# Designing a Small Helical Binder for Barstar

A surface that mixes acidic, basic and nonpolar groups poses a problem of placement, because a charge that suits one patch may be repelled by the next. The site studied here had this character, with aspartates along one helix, arginines nearby and a loop bearing a tyrosine. It belonged to barstar from Actinomadura coerulea, an inhibitor of the ribonuclease barnase.

Target sequence: MTSPPHWLTLTSDPVPGAVDGHACRTRAAFFHEAARALDLPDYFGHNWDALLDCLRDLDQPALTVARADELLAEEDPRDLAILLEILAEREVPTTFAAAPERMPVLRTRLAAALP

Starting binder, 94 residues: MRRLEEIFEEEFEEAMRKFSDVIRRTLDDPEEVERFRELARKSAEESFERFKRRNRGRLSEEELEEALREFFKSNGDHIVRKFLFIYRLLKARQ

A model of the two together, with the target as the first chain:
């Protein structure tokens, strides 16, 4: 696998205060957790375009996900690809954390979802 | 393709109608209402273009139409509520 894009960091270190990928295995759960973690406004519409719109308006947004190997794991792989596209468009500093033994799963999913 | 644009127009107008009373109460000036509508439409059009790009070639035409209606239900509300929120903040400063 080539190097991840510059806005994305992969780590096996503990990441306090992160969105828990285990709690975000579905799209709906991710939107709820992201709204809390990013302090998204009350009008957030819980869809991908709404997320992009909100990230555009935030001052220096950043996203950290623990157990990122489980993020959106119950959804079509296209959902992860859309999330990465949104993060890339705004170059949102993003950290995906996973246990060392789960890192290969995460890297495989990212390789399939990134262009 | 022309059918998706017709659905977009219908859903946008429905969203504007759904919030028409709140829009009138929040915006005192007909010119502000017109500008609100123009901004909301531009934002909705950007979302519509992204929707078309992400779903083209993956669904039947009828599945696309259904997906668009579902998509716009949440996205239309988001757009209108965002601009209402912004206008309320601006008025609170006055």
């Amino acid at each position: 696998m080539t190097s991840p894009p510059h806005w994305l960091t992969l780590t096996s270190d503990p990441v306090p205060g992160a969105v828990d990928g285990h709690a975000c295995r579905t799209r709906a759960a991710f939107f709820h957790e992201a709204a809390r973690a990013l302090d998204l406004p009350d009008y957030f519409g819980h869809n991908w375009d709404a997320l992009l719109d909100c990230l555009r308006d935030l001052d220096q947004p950043a996203l950290t996900v623990a157990r990122a190997d489980e993020l959106l794991a119950e959804e079509d792989p296209r959902d992860l690809a859309i999330l990465l596209e949104i993060l890339a468009e705004r170059e949102v500093p993003t950290t995906f954390a996973a246990a060392p033994e789960r890192m290969p799963v995460l890297r495989t999913r990212l390789a399939a979802a990134l262009p | 393709m022309r059918r998706l644009e017709e659905i977009f127009e219908e859903e946008f107008e429905e969203a504007m109608r759904k919030f028409s009373d709140v829009i009138r109460r929040t915006l005192d000036d007909p010119e502000e209402v017109e500008r609100f509508r123009e901004l909301a439409r531009k934002s909705a059009e950007e979302s519509f273009e992204r929707f078309k790009r992400r779903n083209r070639g993956r669904l039947s035409e009828e599945e696309l139409e259904e997906a668009l209606r579902e998509f716009f239900k949440s996205n239309g509300d988001h757009i209108v509520r965002k601009f209402l929120f912004i206008y309320r903040l601006l008025k609170a400063r006055q």

All structures and outcomes below were computed, so the rankings reflect predictions and no measured affinity. Each candidate was made from, and compared with, the baseline, meaning the best design up to that point. Mutations always refer to the binder.

1. The first candidate had glutamine in place of Arg50. This arginine, in the binder's second helix, formed a salt bridge with target Asp49 and packed against target Leu52, although it lay near the like charge of target Arg56. The modelled interaction became much weaker, and no reliable binding arrangement emerged. Glutamine is neutral, so losing the salt bridge probably cost more than was gained by easing repulsion.

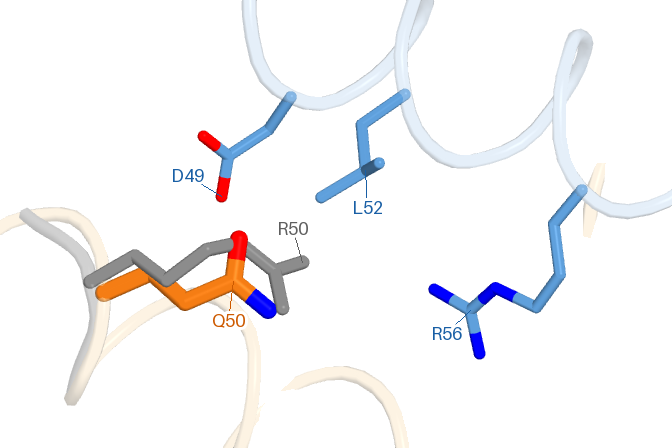
Glutamine in place of Arg50 near target Asp49, Leu52 and Arg56, with the old side chain gray, the new one orange and target residues blue. Here and below, any dashes link polar atoms that lie close in one sampled model; only those that persist from model to model count as bonds in the text.

2. Leucine in place of Ser47 was combined with tyrosine in place of Arg81. The serine hydrogen-bonded to target Asp49, while the arginine, in the third helix, only grazed target Tyr43. The calculation strongly disfavored the pair and could not place the binder with confidence. Leucine cannot reproduce a hydroxyl's hydrogen bond, but either mutation could have been responsible.

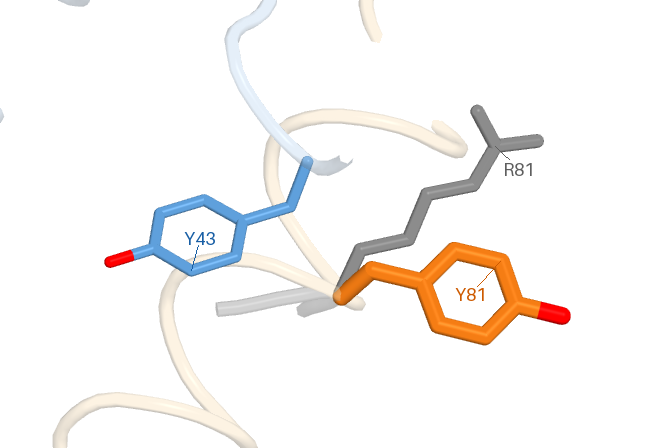
Tyrosine in place of Arg81, beside target Tyr43.

3. Lysine was tried in place of Arg58, a loop residue that rested against target Arg78 despite their like charges. This candidate ranked worse, with no dependable model of the complex. Lysine kept the positive charge but lacked the flat guanidinium group, which may have packed better against another arginine.

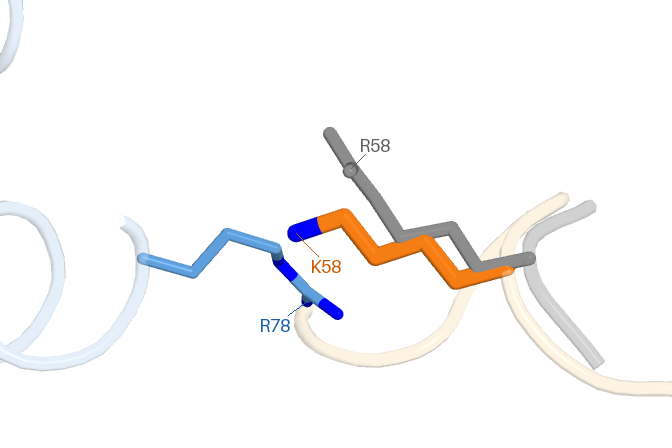
Lysine in place of Arg58, beside target Arg78.

4. Proline was put in place of Arg54, in the second helix. The arginine made a salt bridge with target Asp49, a backbone hydrogen bond with target Arg78 and a packing contact with target Ile82. The result was far inferior by the score, and its docking was uncertain. Proline lacks the amide hydrogen that a helix uses, so it may have distorted the backbone as well as removing contacts.

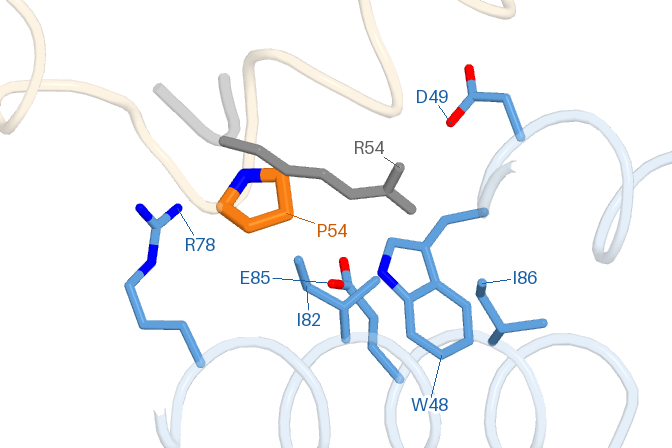
Proline in place of Arg54, near target Asp49, Arg78 and Ile82.

5. Isoleucine in place of Arg54 altered the same contacts with target Asp49, Arg78 and Ile82. The ranking was essentially unchanged, and the baseline was kept. Isoleucine lost the polar interactions but still packed on Ile82, and binder Phe71 gained a contact with target Asn47. Nonpolar packing apparently could do the job of a positive charge here.

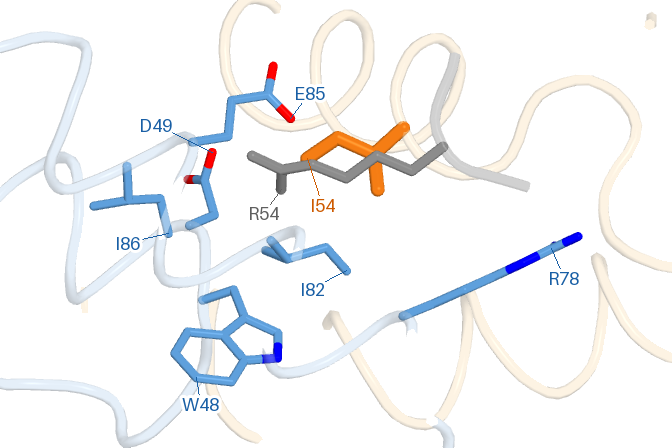
Isoleucine in place of Arg54, near target Asp49, Arg78 and Ile82.

6. Glutamate in place of Arg54 reversed the charge facing target Asp49. The candidate was predicted to bind much more weakly and found no convincing orientation. Since isoleucine had been tolerated, the missing salt bridge was an insufficient explanation. Repulsion from target Asp49, and perhaps Glu85, was more likely.

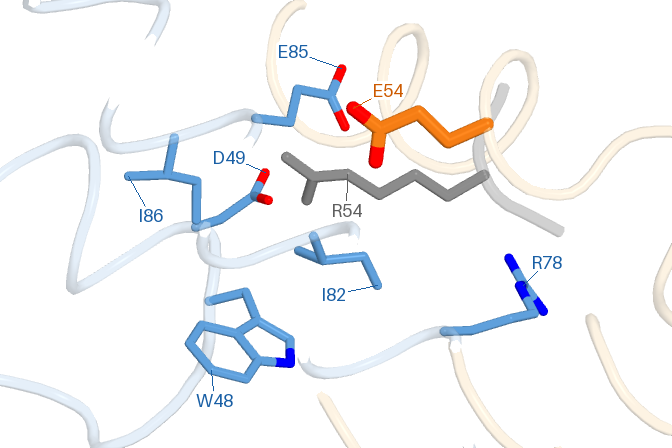
Glutamate in place of Arg54, near target Asp49, Ile82 and Glu85.

7. This candidate carried tyrosine in place of Ser47 and arginine in place of Phe71. Both original residues touched target Asp49, the serine through a hydrogen bond and the phenylalanine by packing from the third helix. It ranked far worse, leaving the geometry unresolved. Tyrosine may have been too bulky for the serine's niche, although the arginine's share could not be separated.

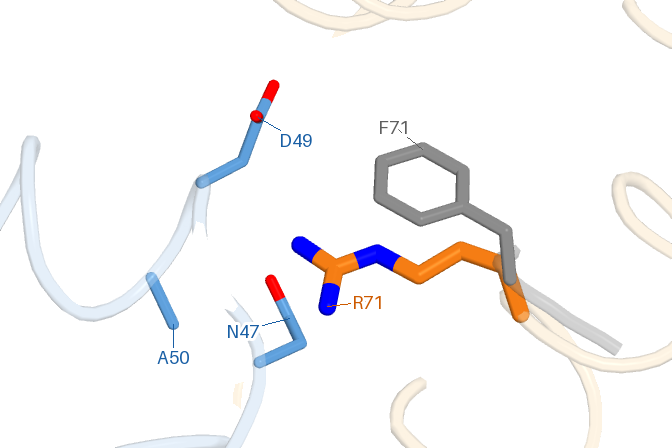
Arginine in place of Phe71, near target Asn47, Asp49 and Ala50.

8. Aspartate in place of Arg54 put a short acidic side chain where the arginine had paired with target Asp49. It was heavily disfavored by the calculation, which gave no trustworthy complex. Like glutamate, it presumably met repulsion, and it offered little nonpolar surface to target Ile82.

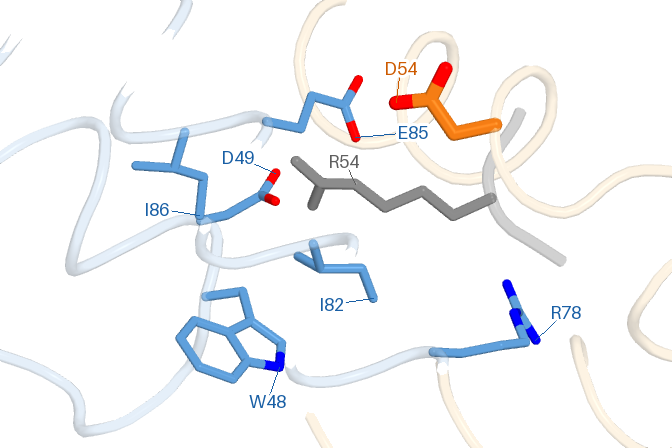
Aspartate in place of Arg54, near target Asp49, Ile82 and Glu85.

9. Two mutations in the second helix came together, lysine in place of Glu46 and glutamate in place of Asn55. The original residues lightly brushed target Arg56 and Arg78, respectively. The modelled interaction weakened, and the binder's placement became doubtful. Lysine near Arg56 may have been repelled, but neither mutation was tested alone.

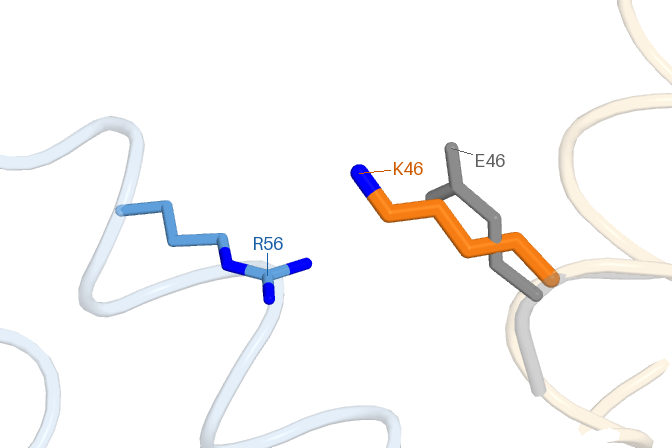
Lysine in place of Glu46, beside target Arg56.

10. Glutamate was introduced in place of both Arg35 and Asn75. The arginine had no persistent target contact, and the asparagine lay at the fringe of target Asn47, Asp49 and Ala50. By the score this candidate was far inferior, with no credible docking. Added negative charge near an acidic surface was a plausible cause, though it could not be assigned to one position.

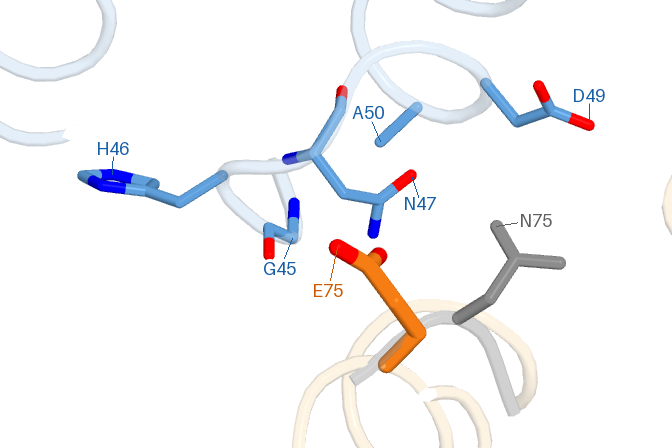
Glutamate in place of Asn75, near target Asn47, Asp49 and Ala50.

11. Glutamate was put in place of Phe71, whose ring packed against target Asp49. The candidate was predicted to bind much more tightly and became the baseline. Glu71 packed on target Asn47 and hydrogen-bonded to the backbone of Asp49. Binder Ser74 gained a hydrogen bond to the backbone of target Gly45, while binder Arg50 lost its packing on target Leu52 and binder Arg54 its bond to target Arg78. Asp49 lies near the start of a target helix, where exposed backbone amides welcome a carboxylate. This may explain how an acid could suit a position beside another acid.

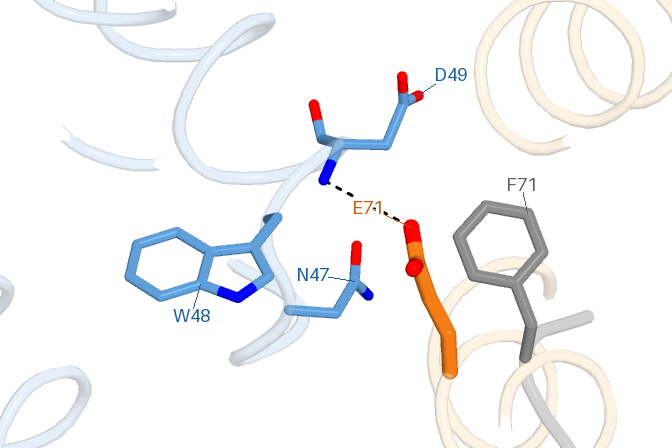
Glutamate in place of Phe71, near target Asn47, Trp48 and Asp49.

12. Glutamate was tried in place of Arg3, a first-helix residue with no steady target contact. The candidate ranked worse. The glutamate made no steady contact either, so the interface offered no direct explanation.

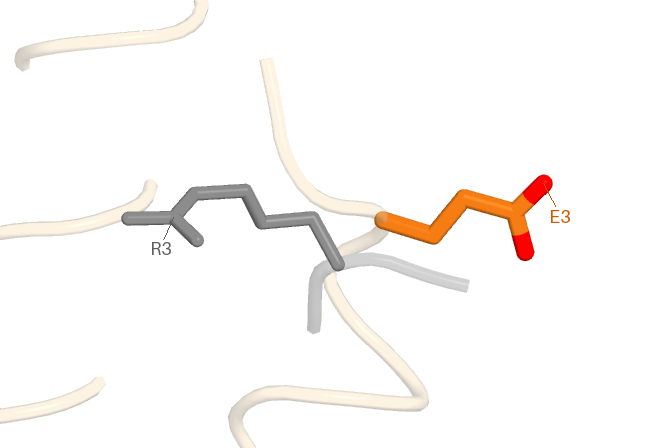
Glutamate in place of Arg3, with no target residue close enough to draw.

13. Histidine in place of Glu71 changed the residue that touched target Asn47 and bonded to the backbone of target Asp49. The modelled interaction grew weaker. Histidine simply packed on Asp49, as phenylalanine had, and binder Ser74 lost its bond to target Gly45. Binder Glu46 gained a salt bridge with target Arg56 and binder Arg50 again touched target Leu52, but these evidently did not compensate. The comparison supported a role for the carboxylate's backbone hydrogen bond.

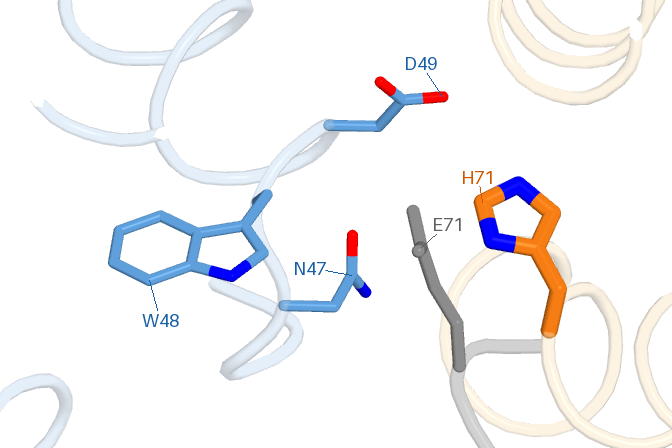
Histidine in place of Glu71, near target Asn47, Trp48 and Asp49.

14. Histidine in place of Arg50 was paired with glutamate in place of Arg81. In this baseline the former arginine made a salt bridge with target Asp49, and the latter packed on target Tyr43. The calculation disfavored the candidate by a wide margin and settled on no reliable complex. Loss of the salt bridge would fit the earlier glutamine result, but the charge reversal at position 81 may also have contributed.

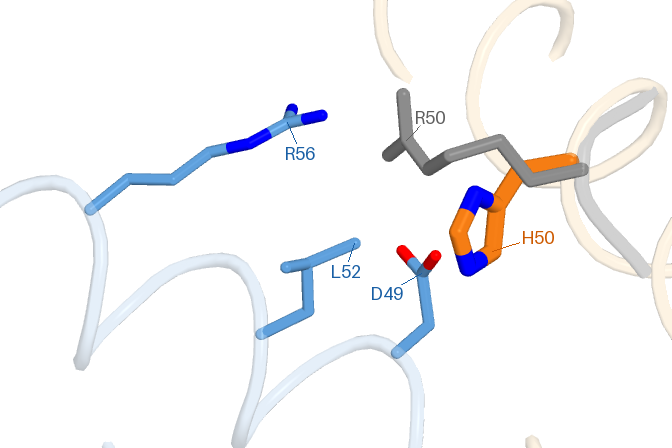
Histidine in place of Arg50, near target Asp49, Leu52 and Arg56.

15. The next candidate had arginine in place of Ser47, which hydrogen-bonded to target Asp49, and tyrosine in place of Arg58, which packed on target Arg78. It ranked far worse and could not be docked with certainty. Every larger residue at position 47 had now accompanied a large decline, suggesting limited room, although always alongside another mutation.

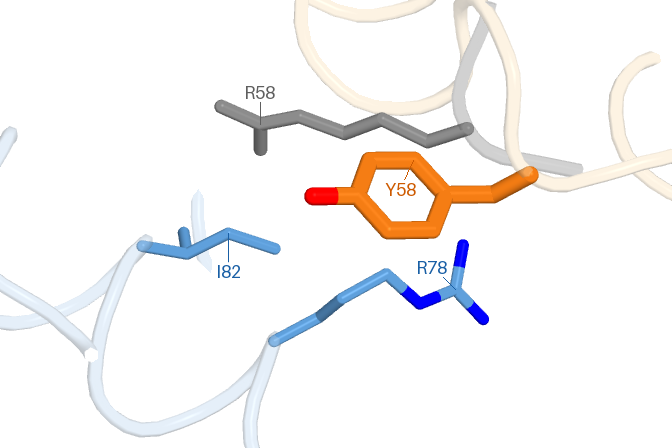
Tyrosine in place of Arg58, near target Arg78 and Ile82.

16. Glutamate in place of Arg35 was now tested alone, at a second-helix position without lasting target contacts. Predicted binding became much weaker, and no well-defined complex formed. Direct contacts could not explain this, although effects on the binder's fold or overall charge were possible. This mutation might therefore have accounted for the result with candidate 10.

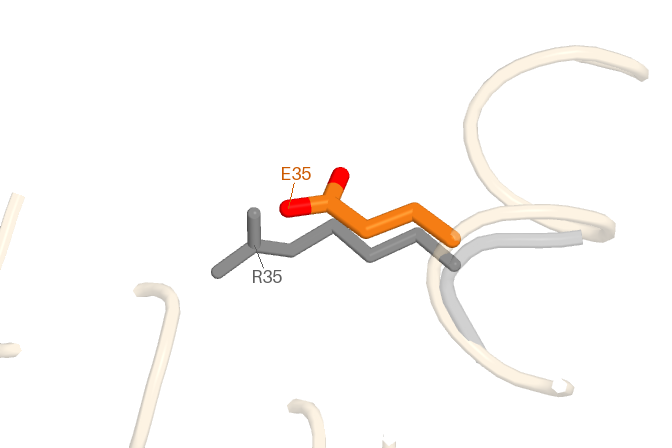
Glutamate in place of Arg35, with no target residue close enough to draw.

17. Arginine was put in place of Ser74, in the third helix. The serine lay against the target loop, hydrogen-bonding to Asn47 and the backbone of Gly45. The candidate was far inferior by the score, and its orientation was uncertain. A long side chain probably could not fit where the small hydroxyl had approached so closely.

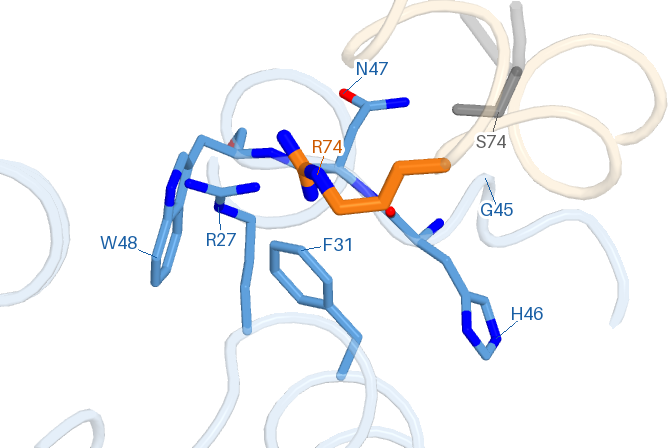
Arginine in place of Ser74, near target Gly45, His46 and Asn47.

18. Tyrosine in place of Arg58 was combined with isoleucine in place of Asn75. The arginine packed on target Arg78, and the asparagine skirted target Asn47 and Asp49. The calculation favored this candidate, and both mutations entered the baseline. Tyr58 packed on Arg78, Ile75 only grazed Asn47, and binder Arg53 made a salt bridge with target Glu85. Binder Glu71 lost its packing on target Asn47, and binder Ser74 its bond to target Gly45. A neutral aromatic ring can lie against arginine without charge repulsion, but neither mutation could be credited alone. Tyrosine's acceptance here did cast suspicion on Arg47 in candidate 15.

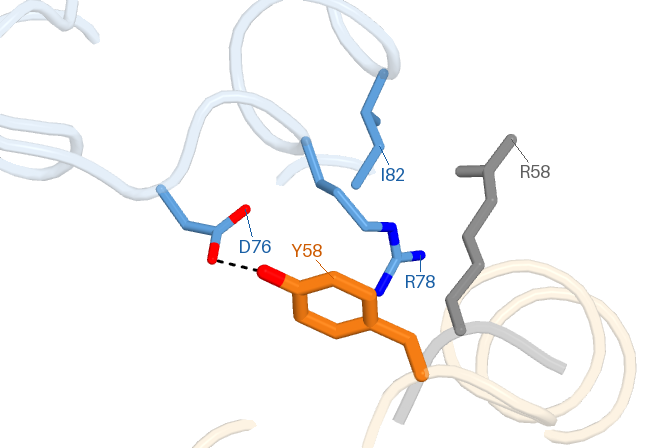
Tyrosine in place of Arg58, near target Asp76, Arg78 and Ile82.

19. Asparagine was tried in place of Met1, at the binder's amino terminus, which made no regular contact with the target. The ranking stayed about level, and the baseline was retained. The asparagine also lacked such contact, consistent with the neutral outcome.

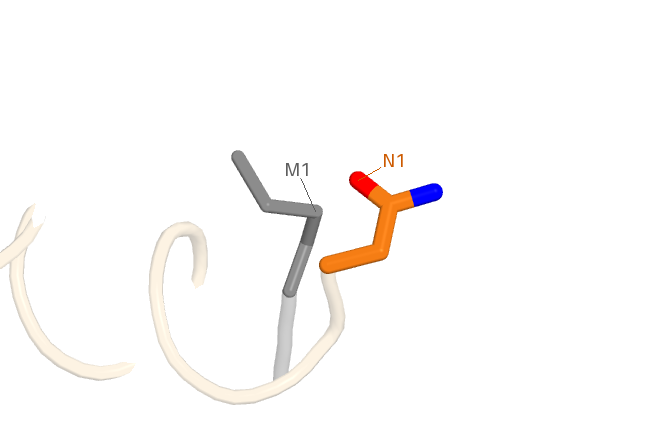
Asparagine in place of Met1, with no target residue close enough to draw.

The best design was candidate 18, carrying Tyr58, Glu71 and Ile75. It ranked far better than the starting binder, and its interface was predicted with confidence.

Final binder: MRRLEEIFEEEFEEAMRKFSDVIRRTLDDPEEVERFRELARKSAEESFERFKRRNRGYLSEEELEEALREEFKSIGDHIVRKFLFIYRLLKARQ

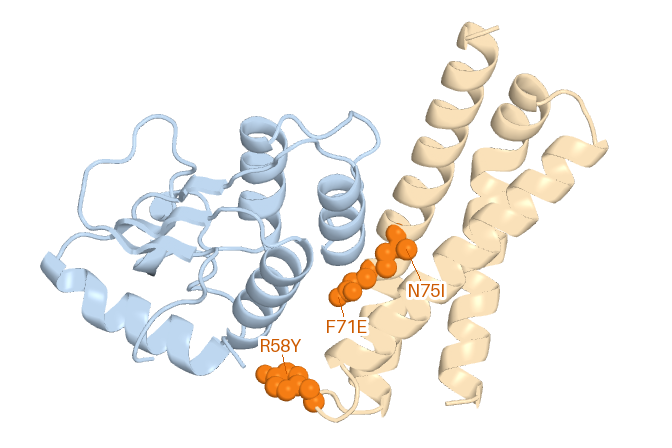
The final complex, with the target pale blue, the binder pale orange and side chains that differ from the start shown as orange spheres.

The predictions favored a binder that met this target's acids with basic side chains. Binder Arg50 and Arg54 paired with target Asp49, Arg53 with target Glu85, and Lys82 with target Asp53 and Asp57. Binder His78 hydrogen-bonded to target Asp53 and the backbone of target Tyr43 and Gly45, while binder Arg81, Lys82 and Phe85 packed around Tyr43. Of these, positions 53, 78, 82 and 85 were never varied, so their importance rested on modelled contacts alone.

Small hydroxyl groups appeared to suit binder positions 47 and 74, facing target Asp49 and Asn47. Position 54 accepted arginine or isoleucine against target Ile82. Glutamate was preferred to phenylalanine or histidine at position 71, although it was not among the final model's steady contacts. Tyrosine at position 58, against target Arg78, was favored together with isoleucine at 75.

The calculations argued against bulk at binder position 74 and probably 47, loss of the charge at 50, proline or an acid at 54, and lysine at 58. They also disfavored glutamate in place of Arg3 or Arg35, even though neither made steady contact with the target.